The starting design was a 119-residue nanobody (VHH) with no well-defined position on its target, a DUF6233 domain-containing protein.

Target sequence: MNDSSTSRLDMLHFARRIAVQQVEQIDRWIAAEERRETGQAREAASRPPDPDWLIEMGLGGRDPVYVHIGGCHMAGKRSRGVDRDQALRAVTEGIDACPHCRPDTELRVLD

Starting nanobody: EVQLQESGGGLVQAGGSLRLSCAASGRTSAISEMGWFRQAPGKEREFVAEIIFRRGRTYYADSVKGRFTISRDNAKNTVYLQMNSLKPEDTAVYYCAAVLIDEPGIIYWGQGTQVTVSS

All structures and binding effects described here were computed, not measured. Each mutant was made from, and compared with, the best design so far, called the working design. Numbering is sequential along each chain, without an antibody scheme, and residues belong to the nanobody unless marked as the target's.

## Mutant 1: G35L

G35L replaced a CDR1 glycine whose contacts could not be assigned. It was predicted to weaken binding. The mutant could not be placed reliably either, leaving no structural explanation.

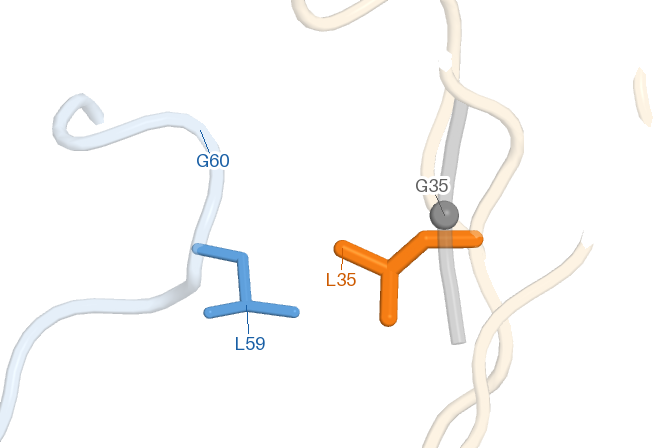
G35L is shown with target L59 and G60, with the old side chain gray, the new one orange and target residues blue. Here and below, any dashes link polar atoms that lie close in one sampled model; the text counts only contacts that most of the models share.

## Mutant 2: E33S

E33S exchanged a CDR1 glutamate, also without assignable contacts, for serine. The mutation was predicted to strengthen binding and entered the working design. The nanobody now adopted a defined position, with S33 grazing target L59. So faint a contact suggested that the benefit came from removing glutamate's charge.

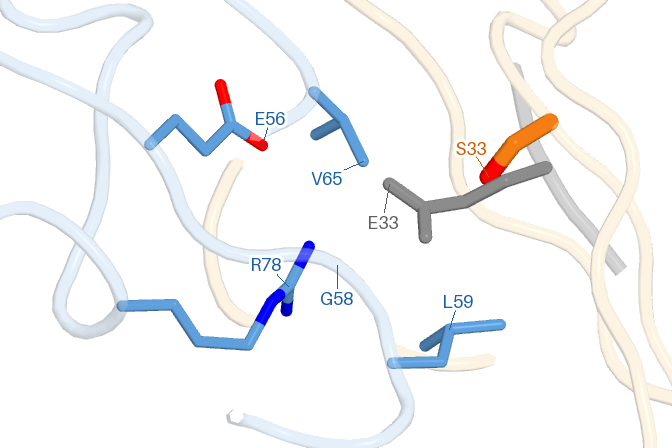
E33S is shown with target E56, G58, L59, V65 and R78.

## Mutant 3: R55H

R55H altered a CDR2 arginine that lay against target D96 and formed a salt bridge with it. This was predicted to diminish binding, and the nanobody's placement became uncertain. Histidine, shorter and mostly neutral, probably could not maintain the charge pair.

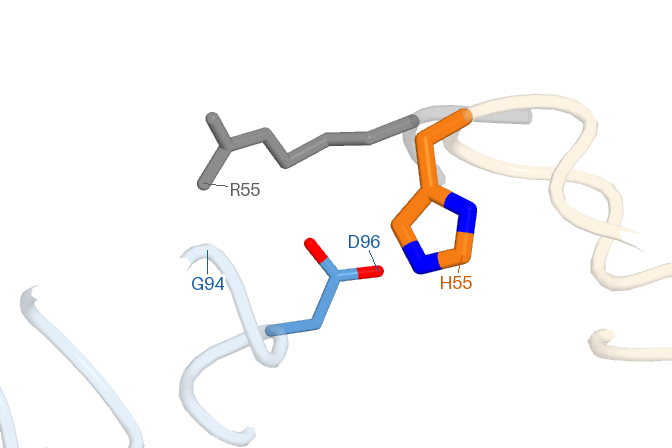
R55H appears with target G94 and D96.

## Mutant 4: G35S

G35S added a small polar side chain where glycine now lightly touched target L59. It was predicted to weaken binding, and no reliable complex emerged. Together with G35L, this suggested little room for a side chain here.

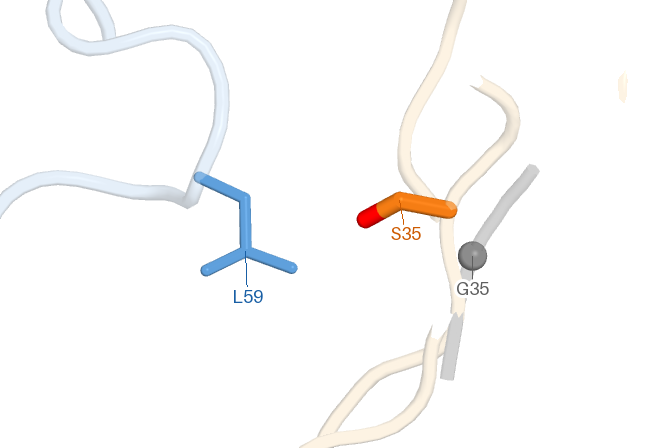
G35S is shown with target L59.

## Mutant 5: R55F

R55F put an aromatic ring in place of the arginine paired with target D96. The change was predicted to diminish binding and left the interface unresolved. As with histidine, loss of the positive charge was a likely cause.

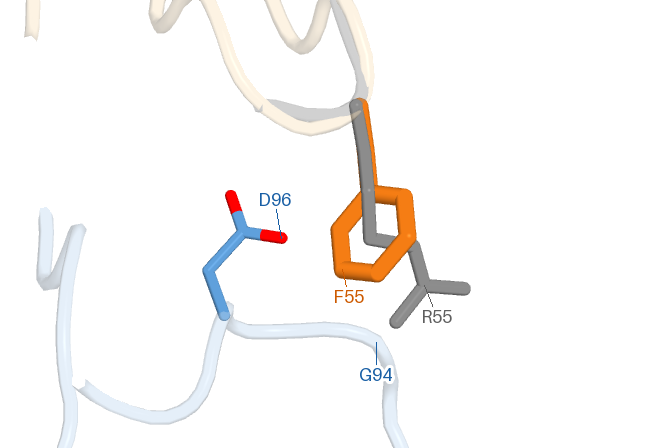
R55F is overlaid on the earlier design's pose with target G94 and D96.

## Mutant 6: A97M

At the base of CDR3, A97M lengthened an alanine that grazed target L59. Methionine was predicted to weaken binding. The nanobody had no settled position, perhaps because the long side chain crowded its surroundings.

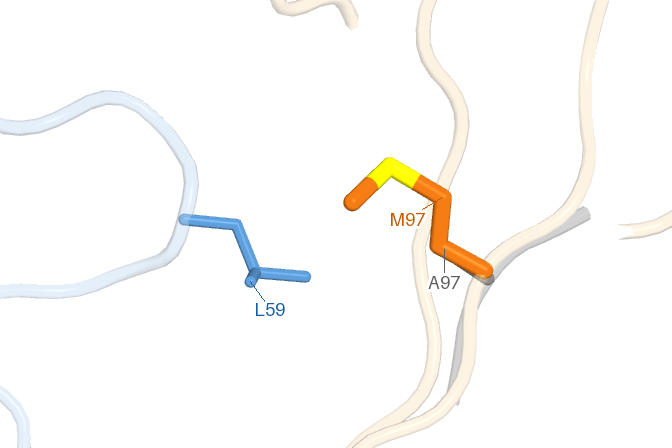
A97M appears with target L59.

## Mutant 7: R54H+R55H

R54H+R55H replaced two arginines that each contacted target D96 and formed a salt bridge with it; R54 also hydrogen-bonded to the backbone of target A97. The pair was predicted to diminish binding and gave no dependable placement. R55H alone had done likewise, so the role of R54H remained unclear.

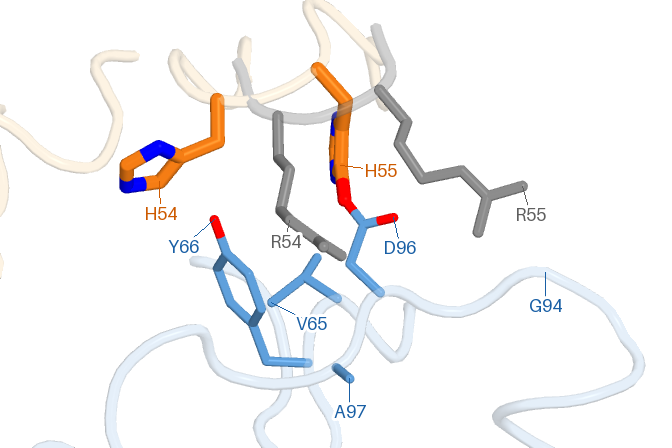
R54H+R55H is shown with target V65, Y66, G94, D96 and A97.

## Mutant 8: G105D

G105D introduced aspartate at a CDR3 glycine with no consistent target contact. It was predicted to boost binding greatly and was carried forward. D105 rested against target G76 and K77 and hydrogen-bonded to the latter's backbone. Meanwhile, R54 gained packing with target Y66 and P99 but lost its salt bridge to target D96. Aspartate probably anchored a flexible loop, with its negative charge suiting the nearby lysine.

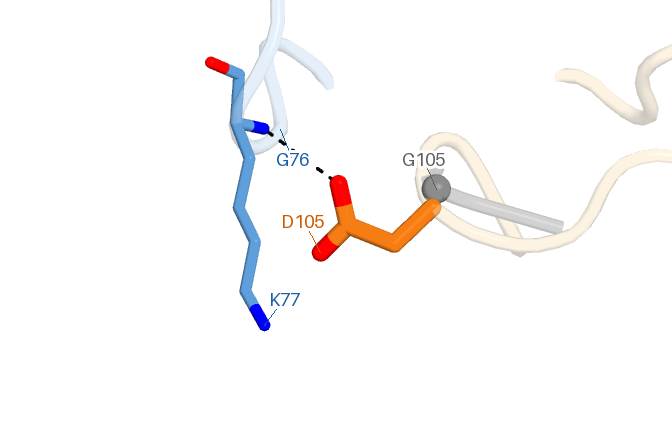
G105D is shown with target G76 and K77.

## Mutant 9: P104W

P104W substituted tryptophan for a CDR3 proline nestled against target M74, A75 and G76. This was predicted to weaken binding sharply. W104 retained only target G76, while R54 lost its packing with target Y66 and I101 with target P99. K65 also approached the like-charged target R62. The large ring apparently fitted poorly and shifted the wider interface.

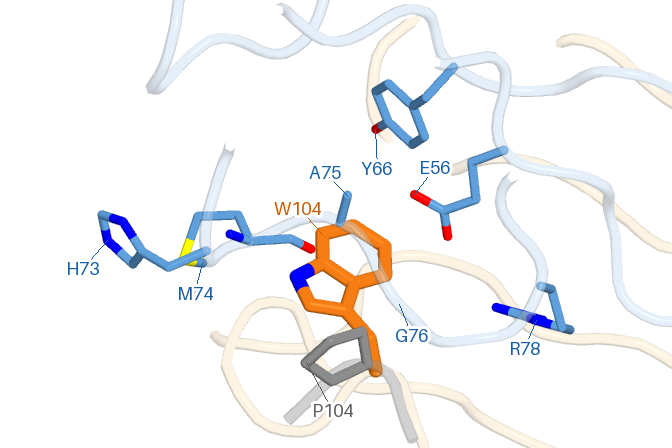
P104W appears with target E56, Y66, H73 to G76 and R78.

## Mutant 10: I107K

I107K placed lysine at a CDR3 isoleucine that leaned on target L59. Predicted binding was about the same, and the mutation was not kept. K107 still contacted that leucine, plausibly through its hydrocarbon stem. V99 lost its packing with target L59, and R55 lost a hydrogen bond to the target G94 backbone, without evident net cost.

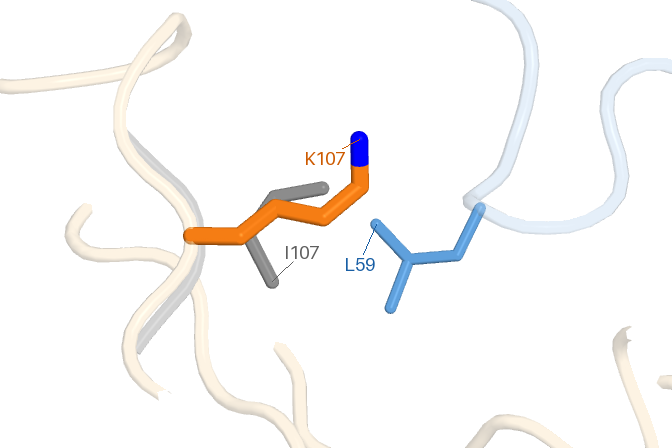
I107K is shown with target L59.

## Mutant 11: Y59F

Y59F removed the hydroxyl from a CDR2 tyrosine that lay against target D63 and V65 and hydrogen-bonded to the target P64 backbone. Binding was predicted to change little, so tyrosine stayed. F59 preserved the packing without the bond, and the P104 backbone gained a hydrogen bond to target R78. The ring seemed to matter more than its hydroxyl.

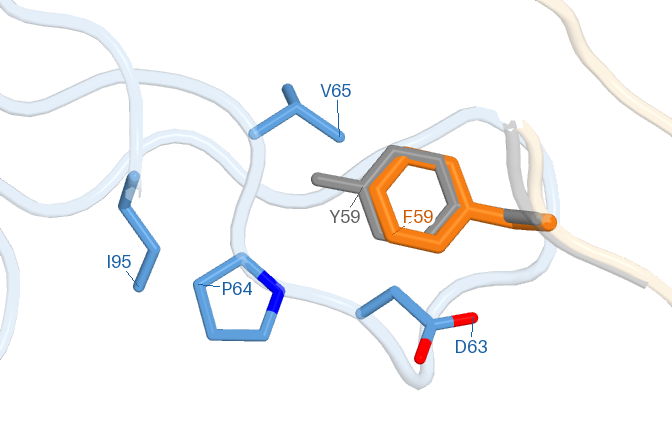
Y59F appears with target D63, P64, V65 and I95.

## Mutant 12: R57S+P104Y

R57S+P104Y changed both a CDR2 arginine, which contacted target G94 and hydrogen-bonded to its backbone, and the proline beside target M74 to G76. The combination was predicted to diminish binding severely, and the complex became ill-defined. Both loops may have lost their footing, although the two effects could not be separated.

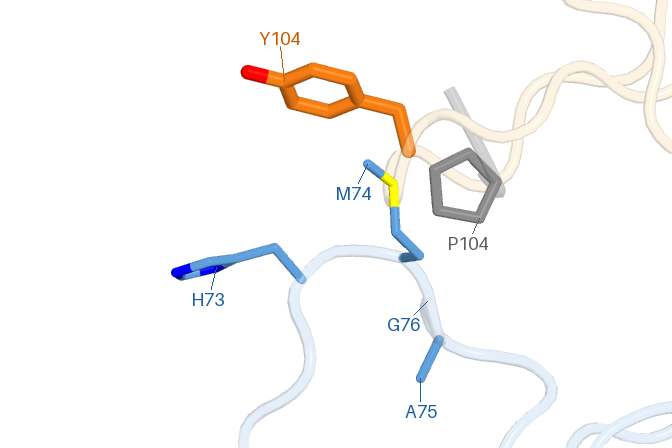
P104Y is overlaid on the earlier design's pose with target H73 to G76.

## Mutant 13: I52L+I101H

I52L+I101H replaced two isoleucines, the first against target V65 and Y66 and the second against target P99. The pair was predicted to leave binding roughly unchanged and was not retained. L52 kept only target V65, and H101 skimmed target M74 and H100. R54 lost its packing with target D96, while R55 and Y59 lost their hydrogen bonds to the target backbone. The contacts did not explain why these losses were tolerated.

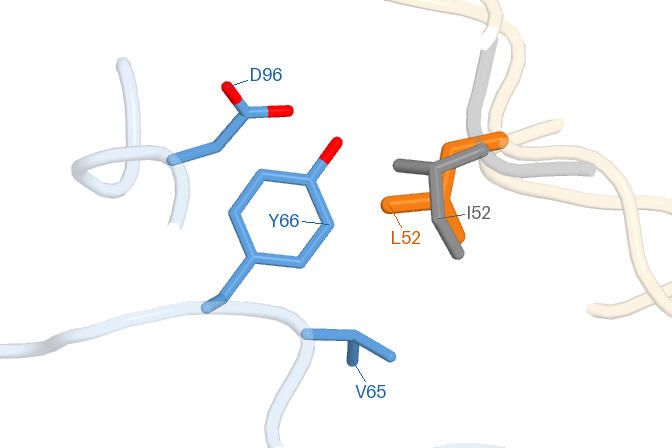
I52L is shown with target V65, Y66 and D96.

## Mutant 14: R55H+P104T

R55H+P104T altered the arginine that bridged to target D96 and bonded to the target G94 backbone, along with the proline against target M74 to G76. Together they were predicted to weaken binding greatly. H55 still contacted target D96, with a hydrogen bond replacing the salt bridge, and T104 only brushed the target loop. Y59 lost its bond to target P64, and K65 neared target R62. Losing both the charge pair and proline's close fit probably contributed.

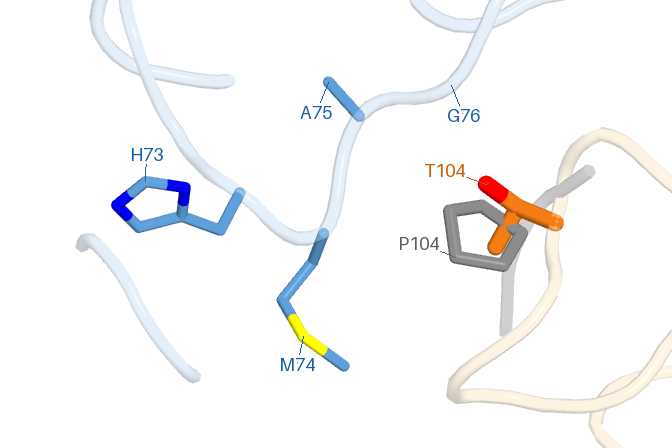
P104T appears with target H73 to G76.

## Mutant 15: R54L+I101F

R54L+I101F changed the arginine lying against target Y66, D96 and P99 and the isoleucine touching target P99. This mutant was predicted to strengthen binding and became the working design. L54 kept the arginine's partners, while F101 settled against target M74. With the salt bridge at position 54 already gone, leucine may have better suited the tyrosine and proline rings, and aromatic rings often pair well with methionine. Neither mutation was tested alone.

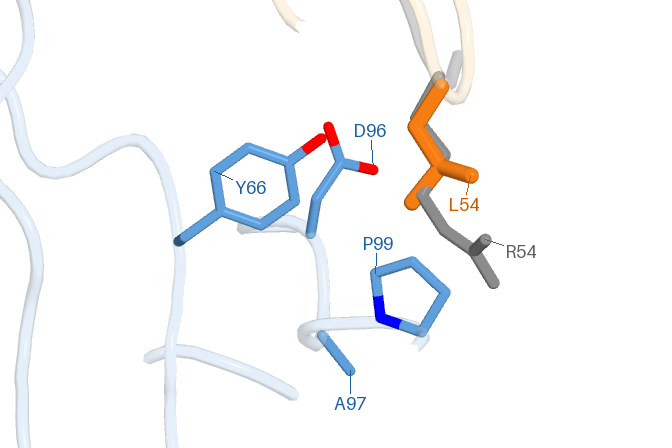
R54L is shown with target Y66, D96, A97 and P99.

## Mutant 16: S33Y

S33Y enlarged the serine that grazed target L59. Predicted binding stayed about level, and serine remained. Y33 hydrogen-bonded to target E56 and R78 and lay against target E56, G58, L59 and V65. S32 also bonded to target Y66, and R57 moved its packing from target G94 to I95. These gains were possibly offset as E50 approached the like-charged target D63, and I52 and Y59 lost packing with target Y66 and V65, respectively.

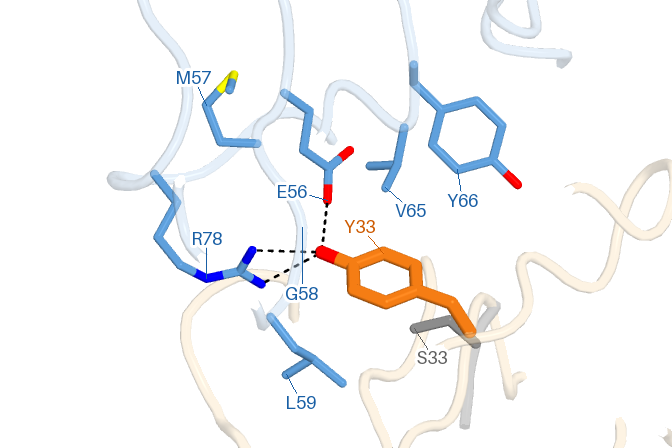
S33Y appears with target E56 to L59, V65, Y66 and R78.

## Mutant 17: A97T

A97T put threonine at the alanine that lightly touched target L59. It was predicted to have little effect on binding and was not adopted. T97 made the same marginal contact, suggesting room for a small side chain where methionine had been too long.

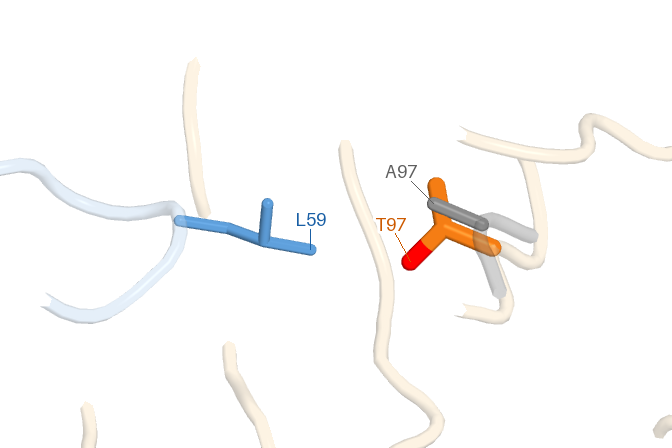
A97T is shown with target L59.

## Mutant 18: F101N

F101N exchanged the ring resting on target M74 for a small amide. Binding was predicted to hold steady, and phenylalanine stayed. N101 scarcely reached the methionine, implying that this packing contributed little and pointing indirectly to R54L as the source of the earlier gain.

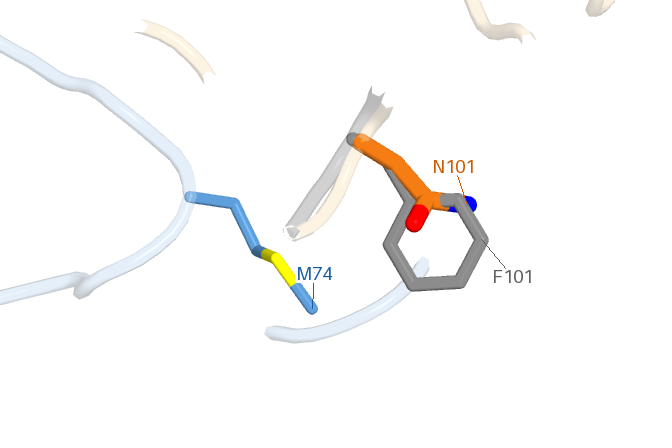
F101N appears with target M74.

## Mutant 19: E50D+R55Y

E50D+R55Y shortened a CDR2 glutamate that contacted target L59 and hydrogen-bonded to its backbone, and replaced the arginine linked to target G94 and D96. The pair was predicted to diminish binding sharply. D50 kept the glutamate's contacts, whereas Y55 merely rested on target D96. R57 shifted its packing from target G94 to D96, forming a salt bridge, and L54 lost its packing with that aspartate. Loss of R55 was the likelier cause, given the single mutations there, but a cost from E50D could not be excluded.

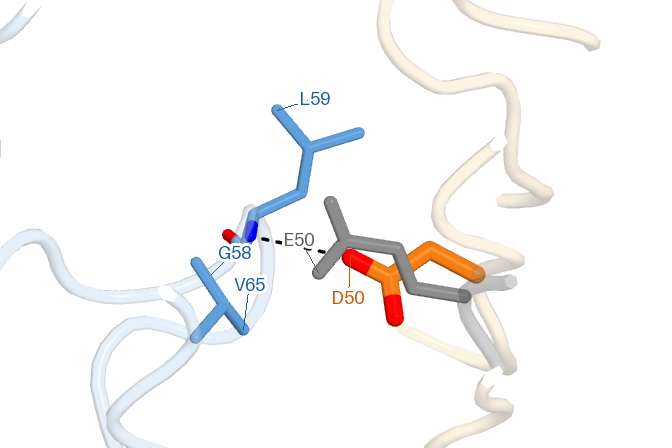
E50D is shown with target G58, L59 and V65.

## The final design

The best design overall was mutant 15, carrying E33S+R54L+I101F+G105D. It was predicted to bind far more strongly than the starting nanobody, through a confidently modelled interface.

Final nanobody: EVQLQESGGGLVQAGGSLRLSCAASGRTSAISSMGWFRQAPGKEREFVAEIIFLRGRTYYADSVKGRFTISRDNAKNTVYLQMNSLKPEDTAVYYCAAVLFDEPDIIYWGQGTQVTVSS

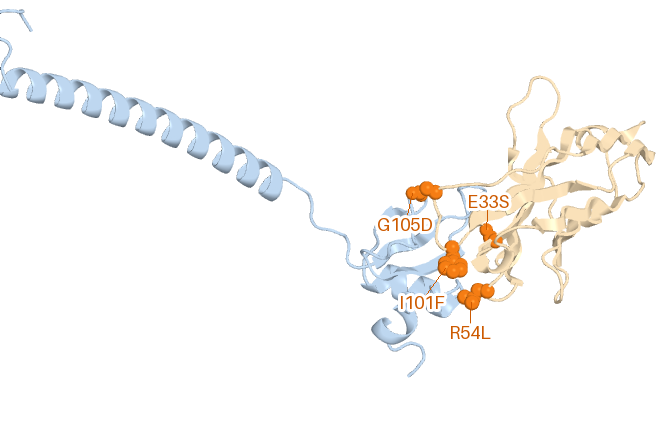
The whole final complex is shown with the target pale blue, the nanobody pale orange and side chains that differ from the start as orange spheres.

## What the target wants from a binder

The predictions favored a mostly hydrophobic seat for target L59, formed by framework F37 and F47 with CDR3 V99 and I107, while E50 bonded to the leucine's backbone. Nearby, they favored glycine at 35, a small residue at 97 and an uncharged one at 33.

In CDR2, they favored arginine at 55 to pair with target D96 and, alongside R57, to bond to the target G94 backbone. Nonpolar or aromatic side chains at 52, 54 and 59 covered target V65, Y66 and P99. In CDR3, proline at 104 and aspartate at 105 suited the target loop from M74 to K77, whereas positions 101 and 107 tolerated polar replacements.

The changes to avoid, on these predictions, were replacing R55, adding a side chain at 35, a long one at 97 or glutamate at 33. Every mutant lacking P104 also fared much worse, although only tryptophan was tested there alone.